The target is a DUF2007 domain-containing protein from Bacteroidota.

Target sequence: MEPGWTLVYSTDKDFHAHVLQQMLNDNDIPVVLLNKKDSAYVILGEIELYVPSEFAVKAIHLLHNFDLSNETM

Starting antibody Fv, numbered sequentially along each chain: VH: EVQLVESGPALVKPTQTLTLTCSFSGFSLSTKNVRVSWIRQPPGKALEWLALILTFAGKKYITYSSSLKTRLTISKDTSKSQVVLTMTNMDPVDTATYYCARLVIFIIRGYPYFSLWGRGTLVTVSS VL: QPVLTQPPSASGTPGQRVTISCSGSSSKFASYDVSWYQQVPGTAPKLLIYGDDERPSGVPDRFSGSKSATSASLAISGLQSEDEADYYCAAWVLVDTVSLVFGGGTKLTVL

The two are predicted to dock like this:
Amino acid sequence: MEPGWTLVYSTDKDFHAHVLQQMLNDNDIPVVLLNKKDSAYVILGEIELYVPSEFAVKAIHLLHNFDLSNETM
Amino acid sequence: EVQLVESGPALVKPTQTLTLTCSFSGFSLSTKNVRVSWIRQPPGKALEWLALILTFAGKKYITYSSSLKTRLTISKDTSKSQVVLTMTNMDPVDTATYYCARLVIFIIRGYPYFSLWGRGTLVTVSS
Amino acid sequence: QPVLTQPPSASGTPGQRVTISCSGSSSKFASYDVSWYQQVPGTAPKLLIYGDDERPSGVPDRFSGSKSATSASLAISGLQSEDEADYYCAAWVLVDTVSLVFGGGTKLTVL
Repeated sequence: MEPGWTLVYSTDKDFHAHVLQQMLNDNDIPVVLLNKKDSAYVILGEIELYVPSEFAVKAIHLLHNFDLSNETM
Repeated sequence: EVQLVESGPALVKPTQTLTLTCSFSGFSLSTKNVRVSWIRQPPGKALEWLALILTFAGKKYITYSSSLKTRLTISKDTSKSQVVLTMTNMDPVDTATYYCARLVIFIIRGYPYFSLWGRGTLVTVSS
Repeated sequence: QPVLTQPPSASGTPGQRVTISCSGSSSKFASYDVSWYQQVPGTAPKLLIYGDDERPSGVPDRFSGSKSATSASLAISGLQSEDEADYYCAAWVLVDTVSLVFGGGTKLTVL
């Protein structure tokens, strides 16, 4: 666990991790990726997205609103 | 009810810039998030993805085909509820039917796919 | 750039089961989400399968998808003459940037 950083999402999909990182960065939320997929157990590992703890609620809210916005199109 | 319609020139000369528009009916781009991609298909050949634009919370995410990225620009025209693709330096090998398609993408709850495709517009590049 | 390889053609007779394969060049293929599109000549592509094996509403259950670590398959059971079309697999990939890759397509002929 990294002090001052909060895990907000975990995925085994490169596409999802990349889109999320760009979206969070574009909303002025720093993101650190911890890519556990590059281990010998690629299908068992995931990509973890961390944000500074003060942004965690905003980040989670943006993630949920992103998915909900598909329903309004 | 929701429809995508491609429009643009049917004929373009080599070296010219192609401009295509994807128009939406059944909703407005100015009030909704946009998730649109362009795909082309040369006659008798495979589908080829070109570009994606996602808008969310007033921000844009744009990605291009790596082989074509220096020639492509995708943008949103909020005043006309349109997505615009430009492709520079057209060549006869770029002759293709060009499609716009709506991407459904759920980060938390699902998998990405193209739920809705336009009918396509044929662009011929010839002298 | 990852490549998705499909056989250029497949064939079957009405009532048979036909499979169309899609193999990836990348060691990361197991982590891709594969989708399948049907294209009747002269028309736009239509979604058949997403998320490797999910079938959207309105697609008959005789269409099914599956995936292994190195390949994906589209299966069509109870083959019908209207299934004669081109079939494409697709997957989102990340090299330097996010991109979508289509397979080369498979022309299915119903004999």

All structures and binding effects described here were inferred by computation, not observed in experiments.

## Candidate 1: light-chain V98

The first mutation, light-chain V98→L, lengthened a hydrophobic side chain in CDR-L3. The starting design could not be placed reliably on the target, so the valine's partners were unknown. The change was predicted to be neutral and was not kept. The leucine rested against target F15 and H18, but this brought no evident advantage.

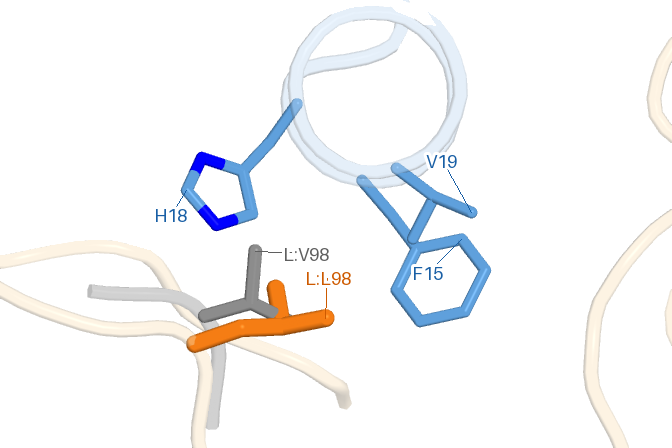
Light-chain V98→L near target F15, H18 and V19, with the old side chain gray, the new one orange and target residues blue. Here and below, any dashes link polar atoms that lie close in one sampled model; the text follows the consensus of the predictions, so the two can differ.

## Candidate 2: heavy-chain R102, I107 and R109

Heavy-chain R102→Y, I107→V and R109→A removed two positive charges from CDR-H3 and shortened an isoleucine. None of the original residues had known contacts. The calculation showed no real preference, and the starting design stayed. The variant's placement was also uncertain, leaving no structural explanation.

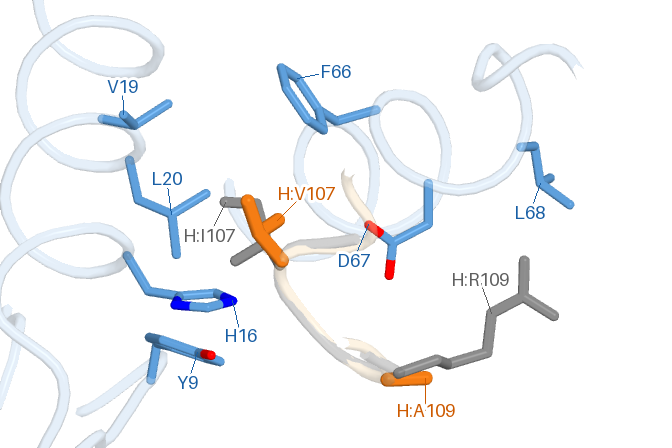
Heavy-chain I107→V and R109→A near target Y9, H16, L20, F66 and D67.

## Candidate 3: heavy-chain R109

Heavy-chain R109→F exchanged a CDR-H3 arginine, its partners still undefined, for an aromatic ring. Affinity was expected to stay about the same, so the mutation was dropped. The phenylalanine lay against target H64 and D67, and its backbone hydrogen-bonded to D67. Plausible contacts alone did not make a better design.

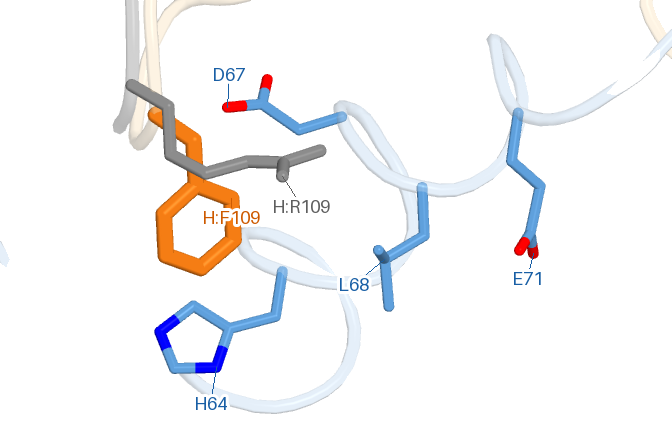
Heavy-chain R109→F near target H64, D67, L68 and E71.

## Candidate 4: light-chain L100

Light-chain L100→A trimmed a CDR-L3 leucine whose contacts could not be assigned. The predicted effect was negligible, and leucine was retained. The alanine made no consistent contact with the target, suggesting that this position lay outside the interface.

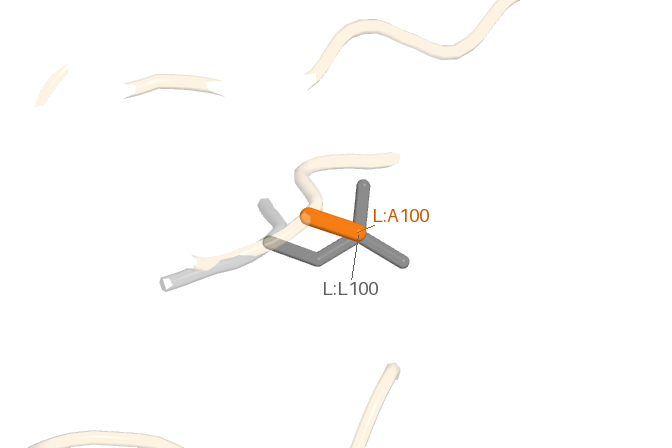
Light-chain L100→A, with no target residue close enough to be drawn.

## Candidate 5: heavy-chain R35, L103 and I108

Heavy-chain R35→Y in CDR-H1 was combined with L103→M and I108→M in CDR-H3, all at positions without established partners. The set was computed to be unfavorable and was discarded. It removed a charge and introduced two flexible side chains, but with neither complex reliably modelled, the cause remained unclear.

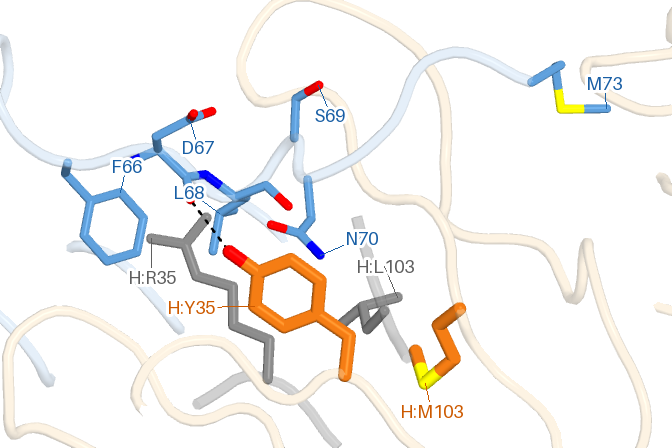
Heavy-chain R35→Y and L103→M near target F66, S69, N70 and M73.

## Candidate 6: heavy-chain Y61

Heavy-chain Y61→Q replaced a bulky CDR-H2 ring, whose contacts were unknown, with a slimmer polar side chain. This mutation was expected to enhance affinity, and the candidate became the best design so far.

The Fv now had a defined placement, in which the glutamine hydrogen-bonded to the backbone of target V19 and packed against V19 and Q22. A flexible amide probably suited this helix surface because it could lie close while reaching a backbone partner.

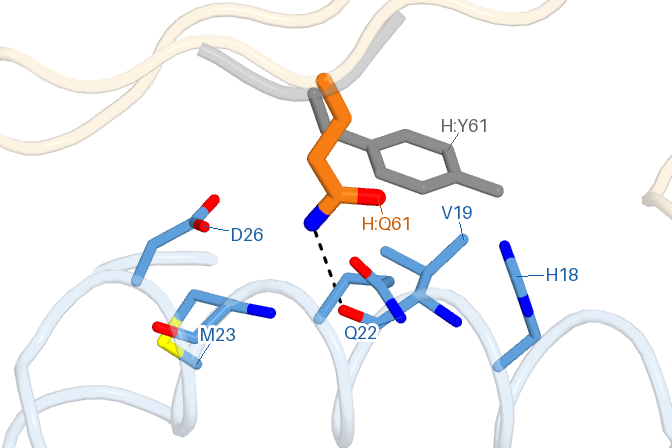
Heavy-chain Y61→Q near target H18, V19, Q22, M23 and D26.

## Candidate 7: heavy-chain N33 and I107, light-chain V98

With Q61 in place, heavy-chain N33→T and I107→V were combined with light-chain V98→L. N33, in CDR-H1, had only grazed target S69 and E71, while V98 touched F15 and H18. I107 had packed against target Y9, V19, L20, L63 and F66, with backbone hydrogen bonds to Y9 and D67.

The combination was strongly disfavored by the calculation and was rejected. The variant could no longer be positioned reliably. Altering two hydrophobic contact points at once may have unsettled the fit, but no single mutation could be blamed.

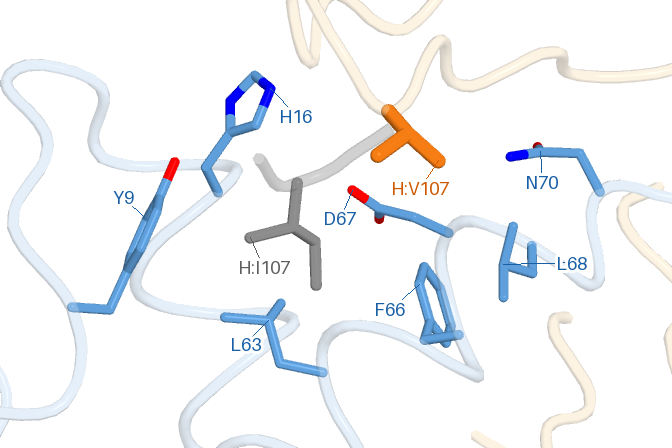
Heavy-chain I107→V, with the variant laid onto the earlier design's pose, near target Y9, H16, L63, F66 and D67.

## Candidate 8: heavy-chain I105

Heavy-chain I105→V shortened a CDR-H3 residue that touched target F15, V19 and F66 and hydrogen-bonded through its backbone to N70. It was predicted to be neutral, and isoleucine stayed. Valine lost V19 but preserved both aromatic partners and the hydrogen bond, which probably explained the tolerance.

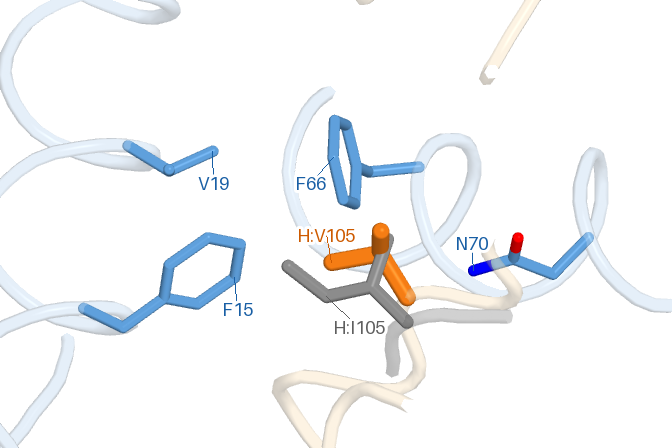
Heavy-chain I105→V near target F15, V19, F66 and N70.

## Candidate 9: heavy-chain P112

Heavy-chain P112→V replaced a CDR-H3 proline that rested on target F15. The predicted effect was large and positive, making this the best design so far.

Valine touched both F15 and H16. Neighboring heavy-chain Y111 gained a backbone hydrogen bond to target H16, and I107 gained packing against D67, although some other contacts disappeared. Proline restricts backbone geometry, so its removal may have let the loop settle against the target helix while keeping a hydrophobic group on F15.

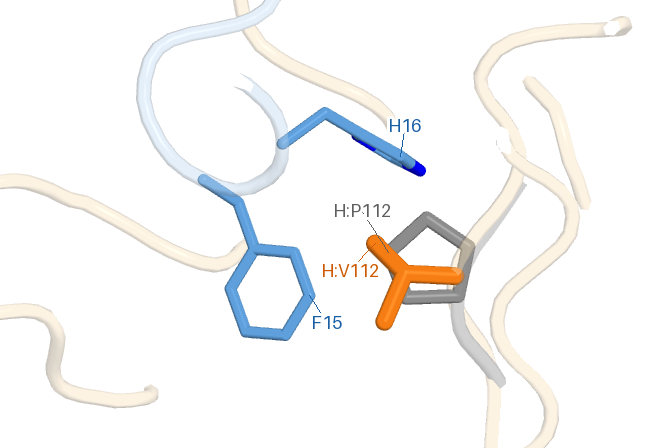
Heavy-chain P112→V near target F15 and H16.

## Candidate 10: light-chain E54

On the design carrying Q61 and V112, light-chain E54→K reversed a CDR-L2 charge that had no persistent target partner. The mutation was expected to reduce affinity and was not adopted.

Lysine had no such partner either. Contacts shifted elsewhere, including the loss of heavy-chain Q61 packing on target V19 and of the backbone hydrogen bond from heavy-chain F106 to target H16. Any effect was presumably indirect, since local contacts did not explain it.

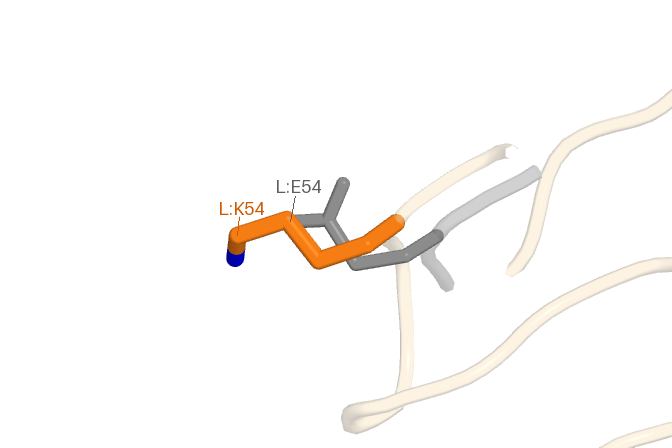
Light-chain E54→K, with no target residue within drawing range.

## Candidate 11: heavy-chain N33, I107 and S115

Heavy-chain N33→T and I107→V were joined by S115→D in CDR-H3. N33 had touched target S69, and S115 had no regular partner. I107 had packed against target Y9, H16, L20, L63, F66 and D67.

The set was predicted to be deleterious and was set aside. T33 kept S69, and D115 stayed clear of the target. V107 retained the backbone hydrogen bonds to Y9 and D67 but packed only on F66. Thinner packing or the added charge near the loop's base could have contributed, but these were not separated.

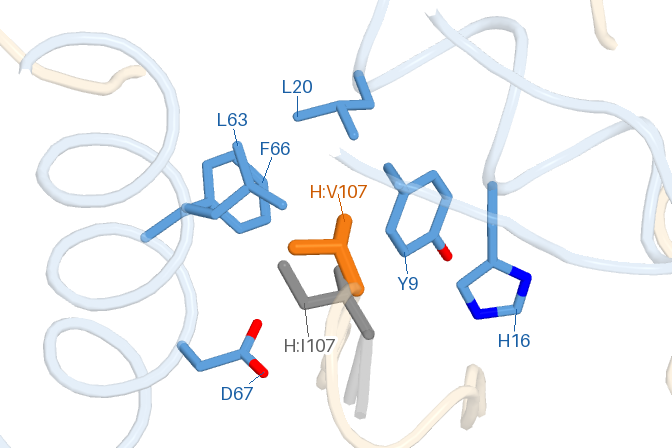
Heavy-chain I107→V among target Y9, H16, L20, L63, F66 and D67.

## Candidate 12: heavy-chain N33, L54 and I107

Heavy-chain N33→T and I107→V next accompanied L54→I in CDR-H2. L54 had touched target V19, while N33 lay on S69 and I107 occupied its broad site around Y9, L20 and F66.

The calculation neither favored nor disfavored this candidate, so it was not kept. T33 still touched S69, and I54 reached F66 as well as V19. V107 held its backbone hydrogen bonds and packed on Y9, L20, F66 and D67. Valine could thus fit here, apparently depending on the accompanying mutations.

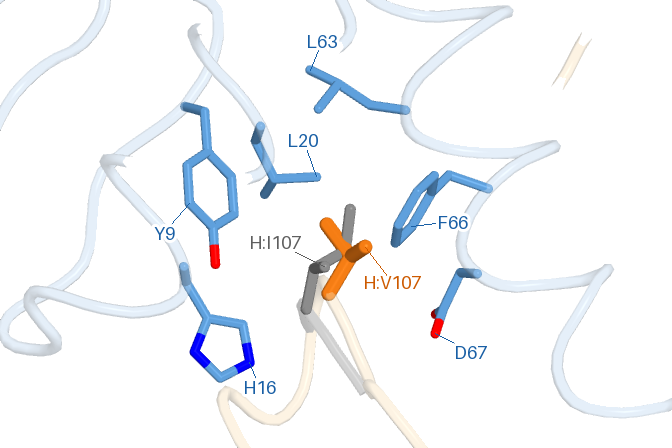
Heavy-chain I107→V beside target Y9, H16, L20, L63, F66 and D67.

## Candidate 13: heavy-chain F56

Heavy-chain F56→R put a charged side chain in place of a CDR-H2 ring that packed against target M23, N65, F66 and S69. It was computed to be highly unfavorable, and phenylalanine was retained.

The Fv shifted, and the arginine only brushed target V19, Q22, M23, D26 and F66. Heavy-chain R35 also lost its packing and hydrogen bond with target F66. The greasy patch formed by M23 and F66 probably needed a nonpolar partner, and the nearby acidic D26 offered no salt bridge in compensation.

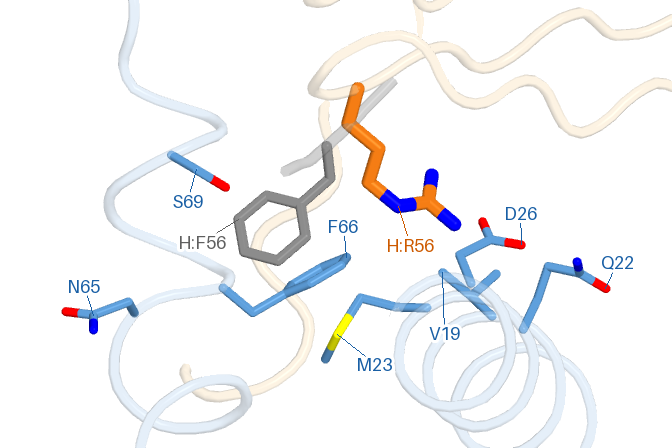
Heavy-chain F56→R near target Q22, M23, D26, N65 and F66.

## Candidate 14: heavy-chain S30

Heavy-chain S30→Y enlarged a CDR-H1 residue that did not consistently touch the target. No appreciable change in affinity was predicted, and serine stayed. Even tyrosine found no lasting partner, so the extra bulk probably remained exposed to solvent.

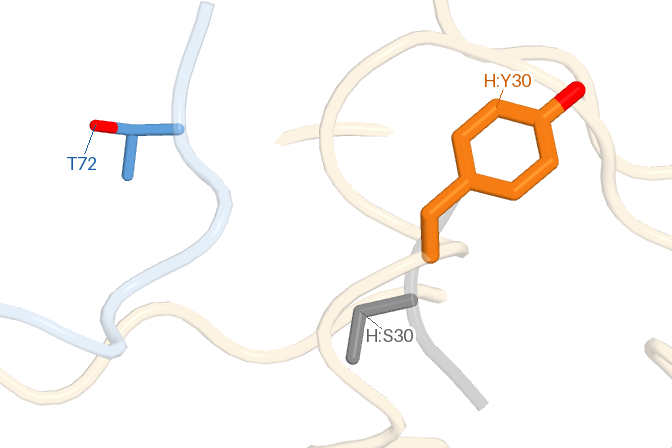
Heavy-chain S30→Y near target T72.

## Candidate 15: heavy-chain L54, I107 and I108

Heavy-chain L54→I and I107→V were combined with I108→F. L54 had touched target V19, and I107 had packed broadly around Y9, L20 and F66. I108 had contributed only a backbone hydrogen bond to D67.

The combination was predicted to be beneficial and became the best design so far. I54 moved to F66, while V107 kept its backbone hydrogen bonds and much of the packing. F108 gave up the hydrogen bond but spread across target Y9, L63, H64 and D67. A broad ring plausibly suited this partly aromatic surface, although it was never tested alone and the gain belonged to the set.

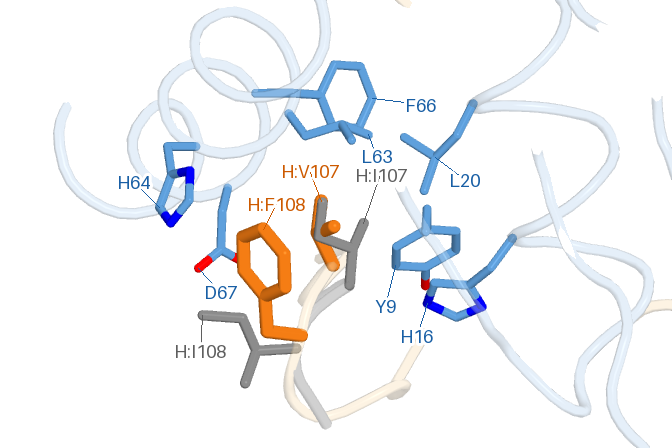
Heavy-chain I107→V and I108→F near target Y9, L20, L63, H64, F66 and D67.

## Candidate 16: heavy-chain N33

Heavy-chain N33→T was tested by itself on the design carrying I54, V107 and F108, where asparagine touched target S69. It was predicted to be neutral and was not carried forward. Threonine kept that contact, suggesting that either small polar residue could serve at this edge.

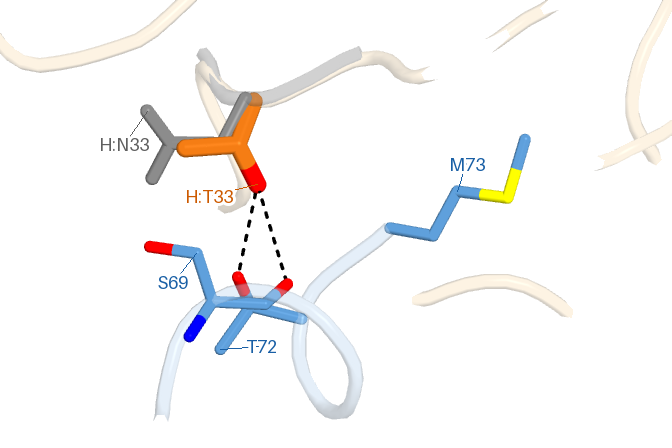
Heavy-chain N33→T near target S69, T72 and M73.

## The resulting design

Candidate 15 was the best overall, carrying heavy-chain L54→I, Y61→Q, I107→V, I108→F and P112→V with an unchanged light chain. It was strongly favored over the start by the calculation, and its interface was modelled with confidence.

Final sequence: VH: EVQLVESGPALVKPTQTLTLTCSFSGFSLSTKNVRVSWIRQPPGKALEWLALIITFAGKKQITYSSSLKTRLTISKDTSKSQVVLTMTNMDPVDTATYYCARLVIFVFRGYVYFSLWGRGTLVTVSS VL: QPVLTQPPSASGTPGQRVTISCSGSSSKFASYDVSWYQQVPGTAPKLLIYGDDERPSGVPDRFSGSKSATSASLAISGLQSEDEADYYCAAWVLVDTVSLVFGGGTKLTVL

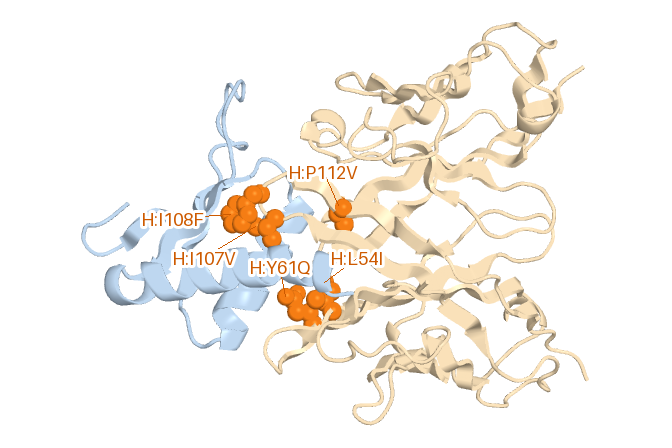
The whole final complex, with the target pale blue, the binder pale orange and side chains that differ from the start as orange spheres.

## What this target wants from a binder

The predictions favored hydrophobic coverage of the target's helices, centered on F15 and F66. Heavy-chain L103, I105 and V112, with light-chain W92 and V98, surrounded F15. Heavy-chain I54, F56, I105 and V107 covered F66, and F108 extended the interface to Y9, L63 and H64. Branched aliphatic residues suited heavy-chain 54, 105, 107 and 112, with aromatic rings at 56 and, in combination, 108.

Polar contacts completed the modelled fit. The CDR-H3 backbone hydrogen-bonded to target Y9, H16, D67 and N70, while heavy-chain Q61, R35 and R102 reached the backbone of V19, F66 and M73, respectively. Light-chain K28 formed a salt bridge with target D14.

The calculations argued against proline at heavy-chain 112, tyrosine at 61, arginine at 56 and lysine at light-chain 54. Changes at peripheral sites such as heavy-chain 30 and 33 or light-chain 100 offered no predicted gain.